# Side-chain swaps in an antibody Fv designed against a RelE/ParE family toxin

The target was a type II toxin-antitoxin system RelE/ParE family toxin from Planctomycetota.

Target sequence: MAKWKIELKDVGPGRACETVVVEAENLVKAKVHAMRACRRHLPGGDIYLEAEGHYRYLVIYNLDEVGEVQLTCLDARSRGAAQPRQVQESESLT

Starting Fv (heavy chain HC and light chain LC, each numbered sequentially): VH: EVQLVQSGAEVKKPGSSVKVSCKASGGTSSFFLISWVRQAPGQGLEWMGGYRQFRGTANYAQKFQGRVTITADESTSTAYMELSSLRSEDTAVYYCARAMVLRVEGGGLVTGTLAYWGQGTLVTVSS VL: DIQMTQSPSSLSASVGDRVTITCRASQSVGLALNWYQQKPGKAPKLLIYDADALESGVPSRFSGSGSGTDFTLTISSLQPEDFATYYCQQHDSYPWTFGQGTKLEIK

This is the structural model for those sequences.
Amino acid sequence: MAKWKIELKDVGPGRACETVVVEAENLVKAKVHAMRACRRHLPGGDIYLEAEGHYRYLVIYNLDEVGEVQLTCLDARSRGAAQPRQVQESESLT
Amino acid sequence: EVQLVQSGAEVKKPGSSVKVSCKASGGTSSFFLISWVRQAPGQGLEWMGGYRQFRGTANYAQKFQGRVTITADESTSTAYMELSSLRSEDTAVYYCARAMVLRVEGGGLVTGTLAYWGQGTLVTVSS
Amino acid sequence: DIQMTQSPSSLSASVGDRVTITCRASQSVGLALNWYQQKPGKAPKLLIYDADALESGVPSRFSGSGSGTDFTLTISSLQPEDFATYYCQQHDSYPWTFGQGTKLEIK
């Protein structure tokens, strides 16, 4: 089990910004939590999360781009995974 | 099941262009994120670029920027990769590959994981 | 670009052996690391995604581990059909990049 921060940015018609911390045993399960969080703001319809890199996902709802979600692994034991990141010149250009 | 069928082998002269097609069929989604990956004889795999159906745009590895054009026709579920100004070192097998769509909680996760591959298209560049 | 370096470049092993292949990234890719198998004349086939998730239909003798910059593919008991070339691939940052491959030959 590792702790994961899930950050929603401008999701859906309400442009929701939400941060939750969950426990998940791996990246696949962390992504399940991310989808669940997006569903709270996007009832019905199809949701797709498309990877942008660095555990950032474009949120697609009924074919429209409607926000982003960022995952960060907070557990020190999994330090090499999705670590908390400061915006930096090289990484912000990806 | 998703199947990707590519156009046939081509023999080209240096300086010309090639356009390879990749038709997708089957599966549960009309969306696809298609990547183009090449492999020179006896060499490894090299990602060239991809088409992002949700954005309607392509992105490219820097090495191919300016020479490669990736497009898609959603009505026929076909993606295309065109490589121009061909050189002998462009001799390779060109694969299209579609991202895995992992269904969770009634939605889909689309990543850089390439779950479905076409059969490959050999492009030979020689005089 | 993130460079992926595999070790060894080639190896020979006997049926039943435990085989370990490593992949090192030039910078952290988190858990965004896949493994593919390619047999001669065929397209690559996905084995492991996101470091340790086994693709459907892949035998349980294959496993993946690691995070950050160091990753391992393990075949717990080598079978004759495992003769192939293996590639790692990161999908943390564009452009997606592959390791140079590890050719596994079976005696």

All structures and binding changes described here were predicted by computation, and none was measured.

## The CDR-H3 loop and its flanks

Trial 1 combined HC G108P+V110I in CDR-H3 with LC L31I in CDR-L1. HC G108 had formed backbone hydrogen bonds with target I47 and L49, and HC V110 with L49 and A51 while resting against E50. LC L31 had contacted target W4, L27 and Y55. The variant ranked far lower than the starting design, which remained the parent for subsequent swaps. It could not be placed reliably on the target. Proline lacks an amide hydrogen and may have broken the pairing with the target strand, although that swap was not isolated.

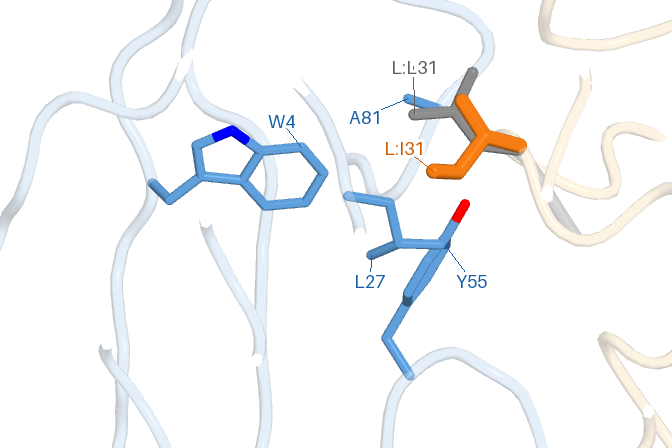
LC L31I overlaid on the parent's pose, with the old side chain gray, the new one orange, and target W4, L27, Y55 and A81 blue. Only one of the repeated predictions is pictured each time, with dashes for its possible hydrogen bonds; only those that persist from model to model count as bonds in the text.

Trial 2 joined HC Q53L+E105D to LC G30E. HC Q53 in CDR-H2 had lacked a consistent partner, HC E105 had touched target M35 and formed a salt bridge with R36, and LC G30 had grazed target Y55 and A81. The variant ranked level with the parent and was not kept. In a shifted pose, HC L53 met target Y48, E50 and I60, HC D105 retained the bridge, and LC E30 leaned on target Y55. HC R55 lost target L58, so gains and losses may have cancelled.

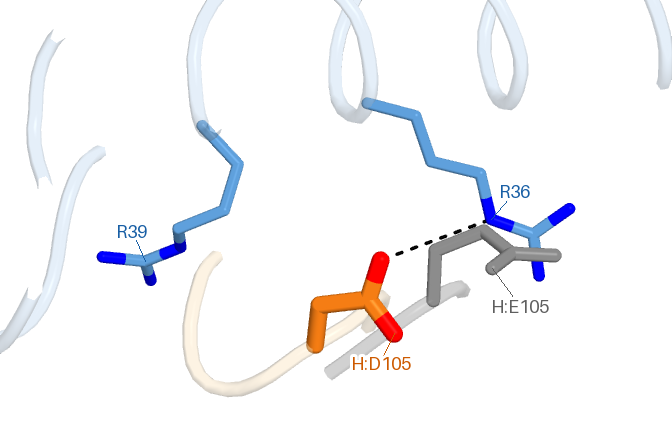
HC E105D beside target R36 and R39, with the parent overlaid on the new pose.

Trial 3 made HC L102M at a CDR-H3 residue that had only brushed target V28. Predicted binding was essentially unchanged, and the parent stayed. The methionine settled against V28, but HC E105 lost target M35 and HC G106 lost its hydrogen bond to target R39, possibly offsetting the added packing.

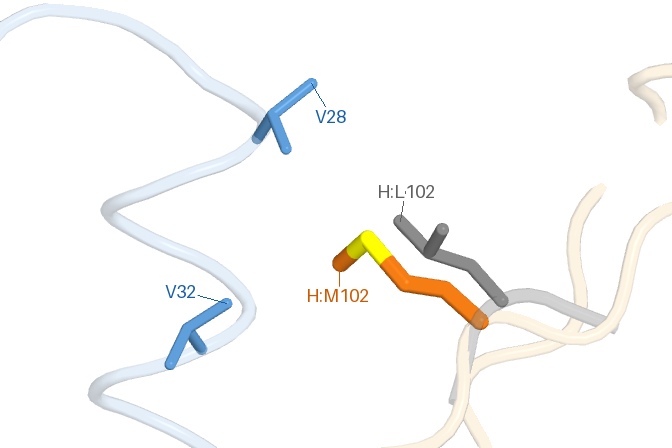
HC L102M with target V28 and V32.

## CDR-H1, CDR-H2 and the target strands

In trial 4, HC F54T replaced a CDR-H2 ring that had lain against target Y48 and I60. The variant was a poorer predicted binder and was dropped. Threonine reached only I60, the pose moved, and HC R55 parted from target E52 and L58. A large hydrophobic side chain was probably needed to span this patch and steady the loop.

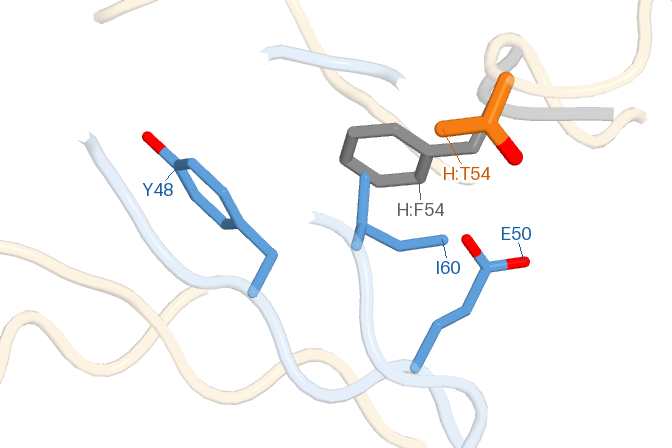
HC F54T with target Y48, E50 and I60.

Trial 5 introduced HC S29R in CDR-H1, where serine had made no lasting contact. The ranking hardly moved, leaving the parent in place. Arginine only skimmed target L63, and HC G106 lost its bond to target R39. The position appeared too peripheral to contribute much.

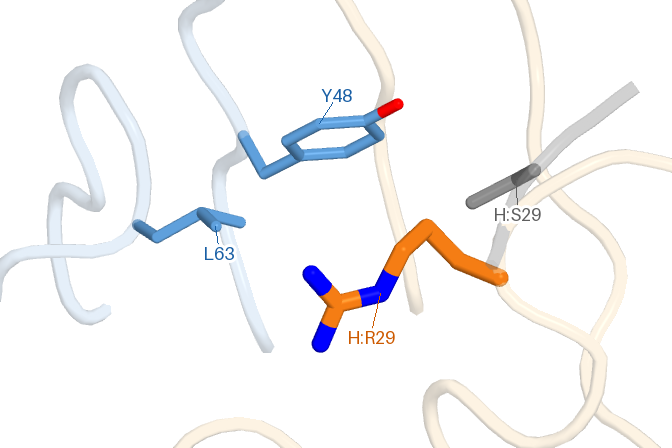
HC S29R with target Y48 and L63.

Trial 6 combined HC E105G+L109P with LC S28H. HC E105 had engaged target M35 and R36, HC L109 had nestled among target K31, M35 and L49, and LC S28 had grazed target A81. This design was predicted to bind more weakly and was discarded. HC G105 lost the salt bridge, HC P109 lay against target Y48 and bonded to the L49 backbone, and LC H28 rested on target A81. The Fv shifted, bringing CDR-H1 onto target D46. Losing the leucine between helix and strand was a plausible cause, but the swaps were not separated.

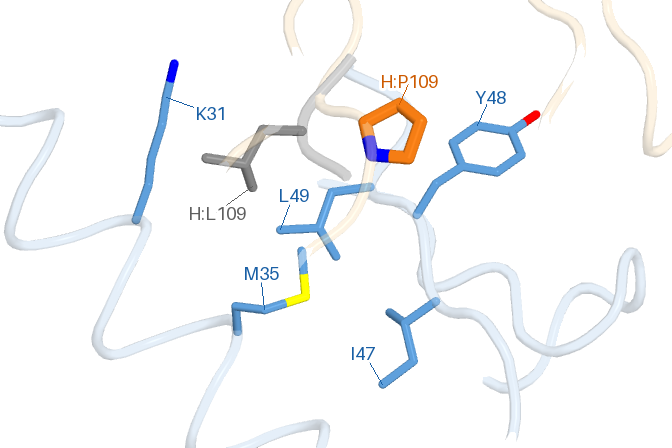
HC L109P with target K31, M35, I47, Y48 and L49.

## The charged patches and the target H54 loop

Trial 7 tested HC R55D, replacing an arginine that had formed salt bridges with target E52 and E65 and lain along L58. The variant was predicted to bind far more weakly, and the parent was retained. No dependable complex emerged. Aspartate would have faced the target glutamates, making charge repulsion a likely explanation.

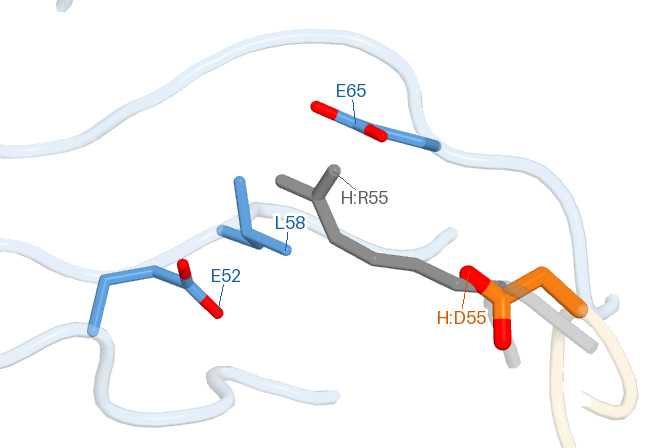
HC R55D with target E52, L58 and E65.

Trial 8 paired HC R52T+R55Y with LC D92Y in CDR-L3. HC R52 had bridged to target E50 and E52, HC R55 to E52 and E65, and the LC D92 backbone had bonded to that of target H54. The result was a much poorer predicted binder, which was set aside. Its binding mode was uncertain. Removing both arginines probably left the acidic patch without a countercharge, though LC Y92 could also have contributed.

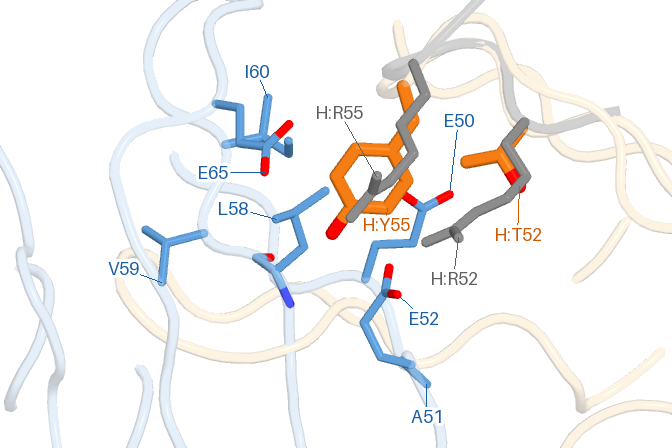
HC R52T+R55Y overlaid on the parent's pose, near target E50, E52, L58, I60 and E65.

Trial 9 made LC D50R+D92E+S93D. LC D50 in CDR-L2 had touched target L27 and formed a salt bridge with K31, while LC D92 and S93 had hydrogen-bonded to target H54. The design ranked far lower and was not carried forward. Without a trustworthy pose, its contacts could not be assigned. An arginine facing target K31 may have been repelled, but a cost from changing the H54 contacts could not be excluded.

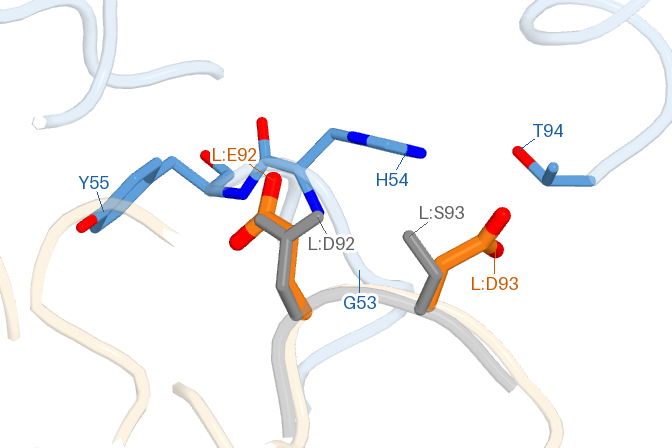
LC D92E+S93D overlaid on the parent's pose, near target G53, H54 and Y55.

In trial 10, HC R52N alone replaced the arginine paired with target E50 and E52. The variant was predicted to bind more weakly, so arginine stayed. Asparagine hydrogen-bonded to E50, but the salt bridges vanished and the pose shifted. A short neutral side chain apparently could not substitute for a long cationic one here.

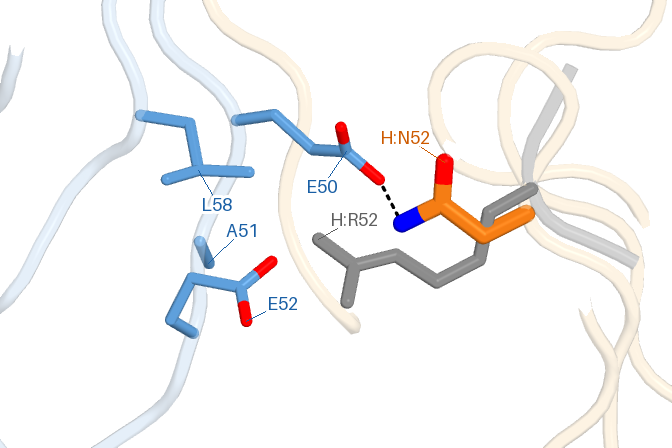
HC R52N with target E50, A51, E52 and L58.

Trial 11 combined HC L33M+R55P with LC D92E. HC L33 had lightly touched target E50, HC R55 had engaged target E52, L58 and E65, and LC D92 had bonded to the target H54 backbone. The variant ranked about the same as the parent and did not replace it. HC P55 barely reached target E65, and HC E105 lost target R36. However, HC M33 pressed against target E50, LC E92 added contact with H54, and CDR-H3 gained contacts with target V28 and I47. The HC R55 salt bridges thus seemed dispensable in this combination, perhaps because the gains compensated.

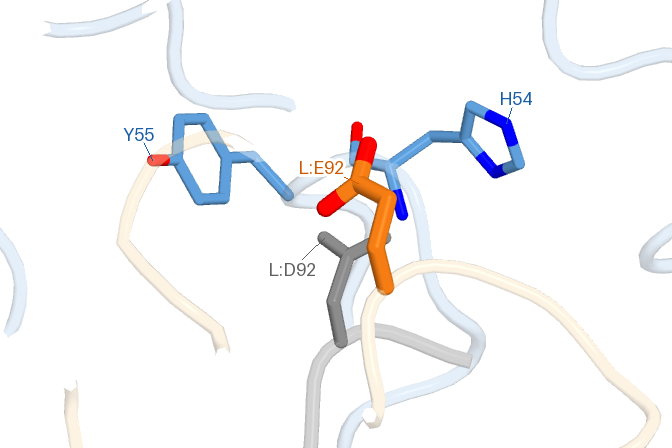
LC D92E with target H54 and Y55.

## The CDR-H1 and CDR-L1 rim

Trial 12 made HC L33Q, at the leucine that had marginally contacted target E50. The design was neither a better nor a poorer predicted binder, and the parent stood. Glutamine hydrogen-bonded to E50, which HC F54 now also touched. The new bond may only have repaid the cost of removing water from the polar groups.

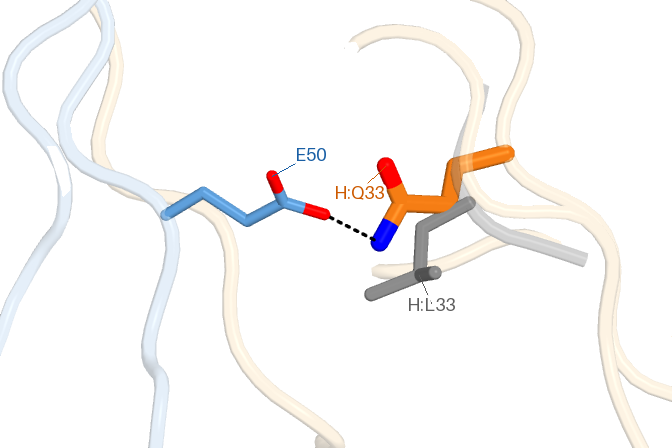
HC L33Q with target E50.

In trial 13, LC G30M added a side chain where glycine had skirted target Y55 and A81. Predicted binding stayed similar, and the swap was not adopted. Methionine lay against target Y55 and C73, and the LC A32 backbone bonded to Y55. These added contacts did not explain the lack of change.

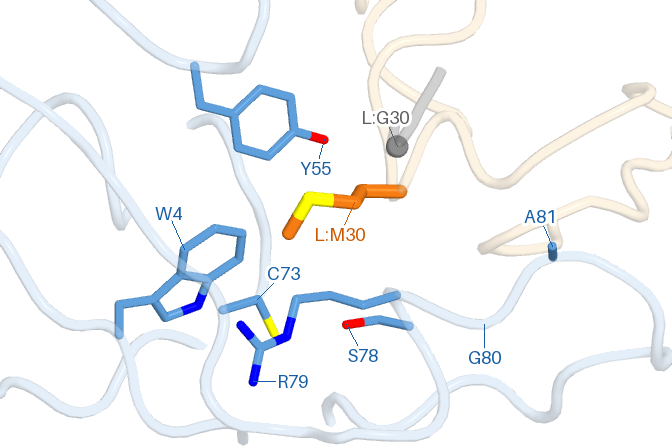
LC G30M with target W4, Y55, C73 and the S78 to A81 loop.

Trial 14 placed HC S29W at the CDR-H1 serine that had no stable partner. It ranked alongside the parent, which was kept. Tryptophan found no partner either, while the pose shifted and CDR-H3 lost some contact with target M35 and R39. As with arginine, extra bulk seemed to offer little this far from the target.

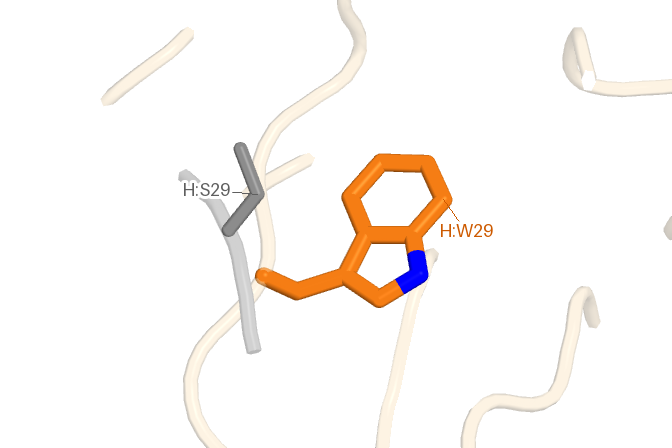
HC S29W with the parent overlaid on the new pose, and no target residue near enough to draw.

## CDR-H3 between the target helix and strand

Trial 15 made HC G107A, where glycine had sat loosely beside target M35, R39 and I47. The variant was predicted to bind far more tightly and became the parent. Alanine fitted against M35 and I47, and HC L109 gained target Y57, although HC E105 lost M35. The methyl group probably filled a small hydrophobic gap, and it may also have stiffened a glycine-rich loop next to the strand pairing.

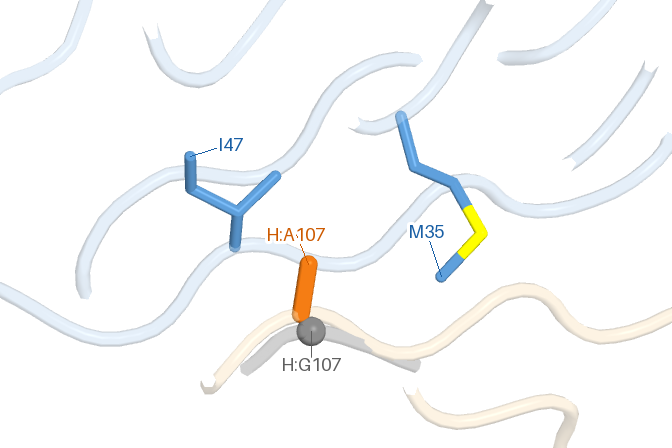
HC G107A with target M35 and I47.

Trial 16 added HC T111D and LC G30E+D52A to that parent. HC T111 had rested on target A51, LC G30 had brushed target Y55 and R85, and LC D52 had grazed target N26. The design ranked higher, and all three swaps were kept. HC D111 formed a salt bridge with target K31, LC E30 lay on target Y55 and bridged to R79, and LC A52 made no persistent contact. Better charge matching was the likely reason, but no single swap could be credited. LC G30E had also appeared in trial 2, without the R79 bridge or a net gain.

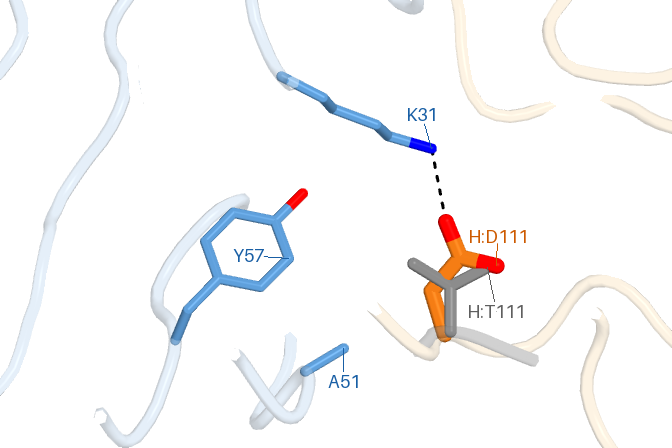
HC T111D with target K31, A51 and Y57.

## The whole interface

The best design carried HC G107A+T111D and LC G30E+D52A. It was a far better predicted binder than the starting Fv, and its interface was modelled with confidence.

Final sequence: VH: EVQLVQSGAEVKKPGSSVKVSCKASGGTSSFFLISWVRQAPGQGLEWMGGYRQFRGTANYAQKFQGRVTITADESTSTAYMELSSLRSEDTAVYYCARAMVLRVEGAGLVDGTLAYWGQGTLVTVSS VL: DIQMTQSPSSLSASVGDRVTITCRASQSVELALNWYQQKPGKAPKLLIYDAAALESGVPSRFSGSGSGTDFTLTISSLQPEDFATYYCQQHDSYPWTFGQGTKLEIK

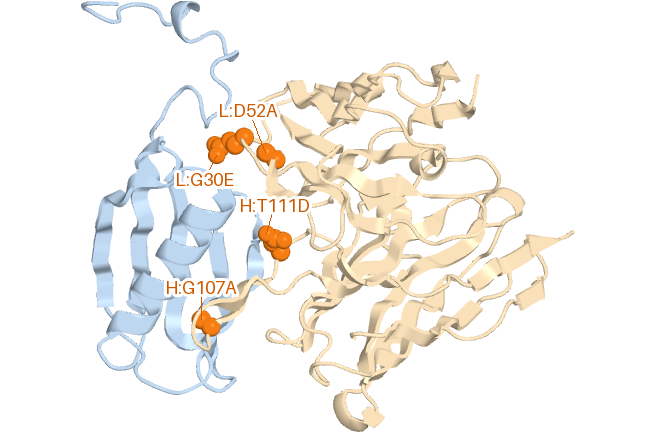
The final complex, with the target pale blue, the binder pale orange and the side chains that differ from the start as orange spheres.

The predictions favored a CDR-H3 that paired its backbone, at HC G108 and V110, with target I47, L49 and A51. Beside that pairing, they favored hydrophobic side chains against target M35: a small alanine at HC 107, the clearest single gain, together with the retained HC V104 and L109. An aromatic ring at HC 54 suited target Y48 and I60 better than threonine did. On the light chain, the best design kept LC L31 against target W4 and L27, and LC D92 and S93 against target H54.

The predictions also favored complementary charges. The acidic patch of target E50, E52 and E65 was suited by arginine at HC 52 and, less strictly, at HC 55. Target K31 was met by HC D111 and LC D50, target R36 by HC E105, and target R79 by LC E30, although none of these acidic residues was tested alone.

They disfavored aspartate at HC 55 and the shorter side chains tried at HC 52 and 54. Designs with proline at HC 108 or 109, or arginine at LC 50, also ranked lower, always in combination with other swaps. Larger residues at HC 29 and added contacts at HC 33 or 102 brought no predicted benefit. Overall, the predictions favored preserving the strand pairing, filling the small gap beside it and matching the charges on either side.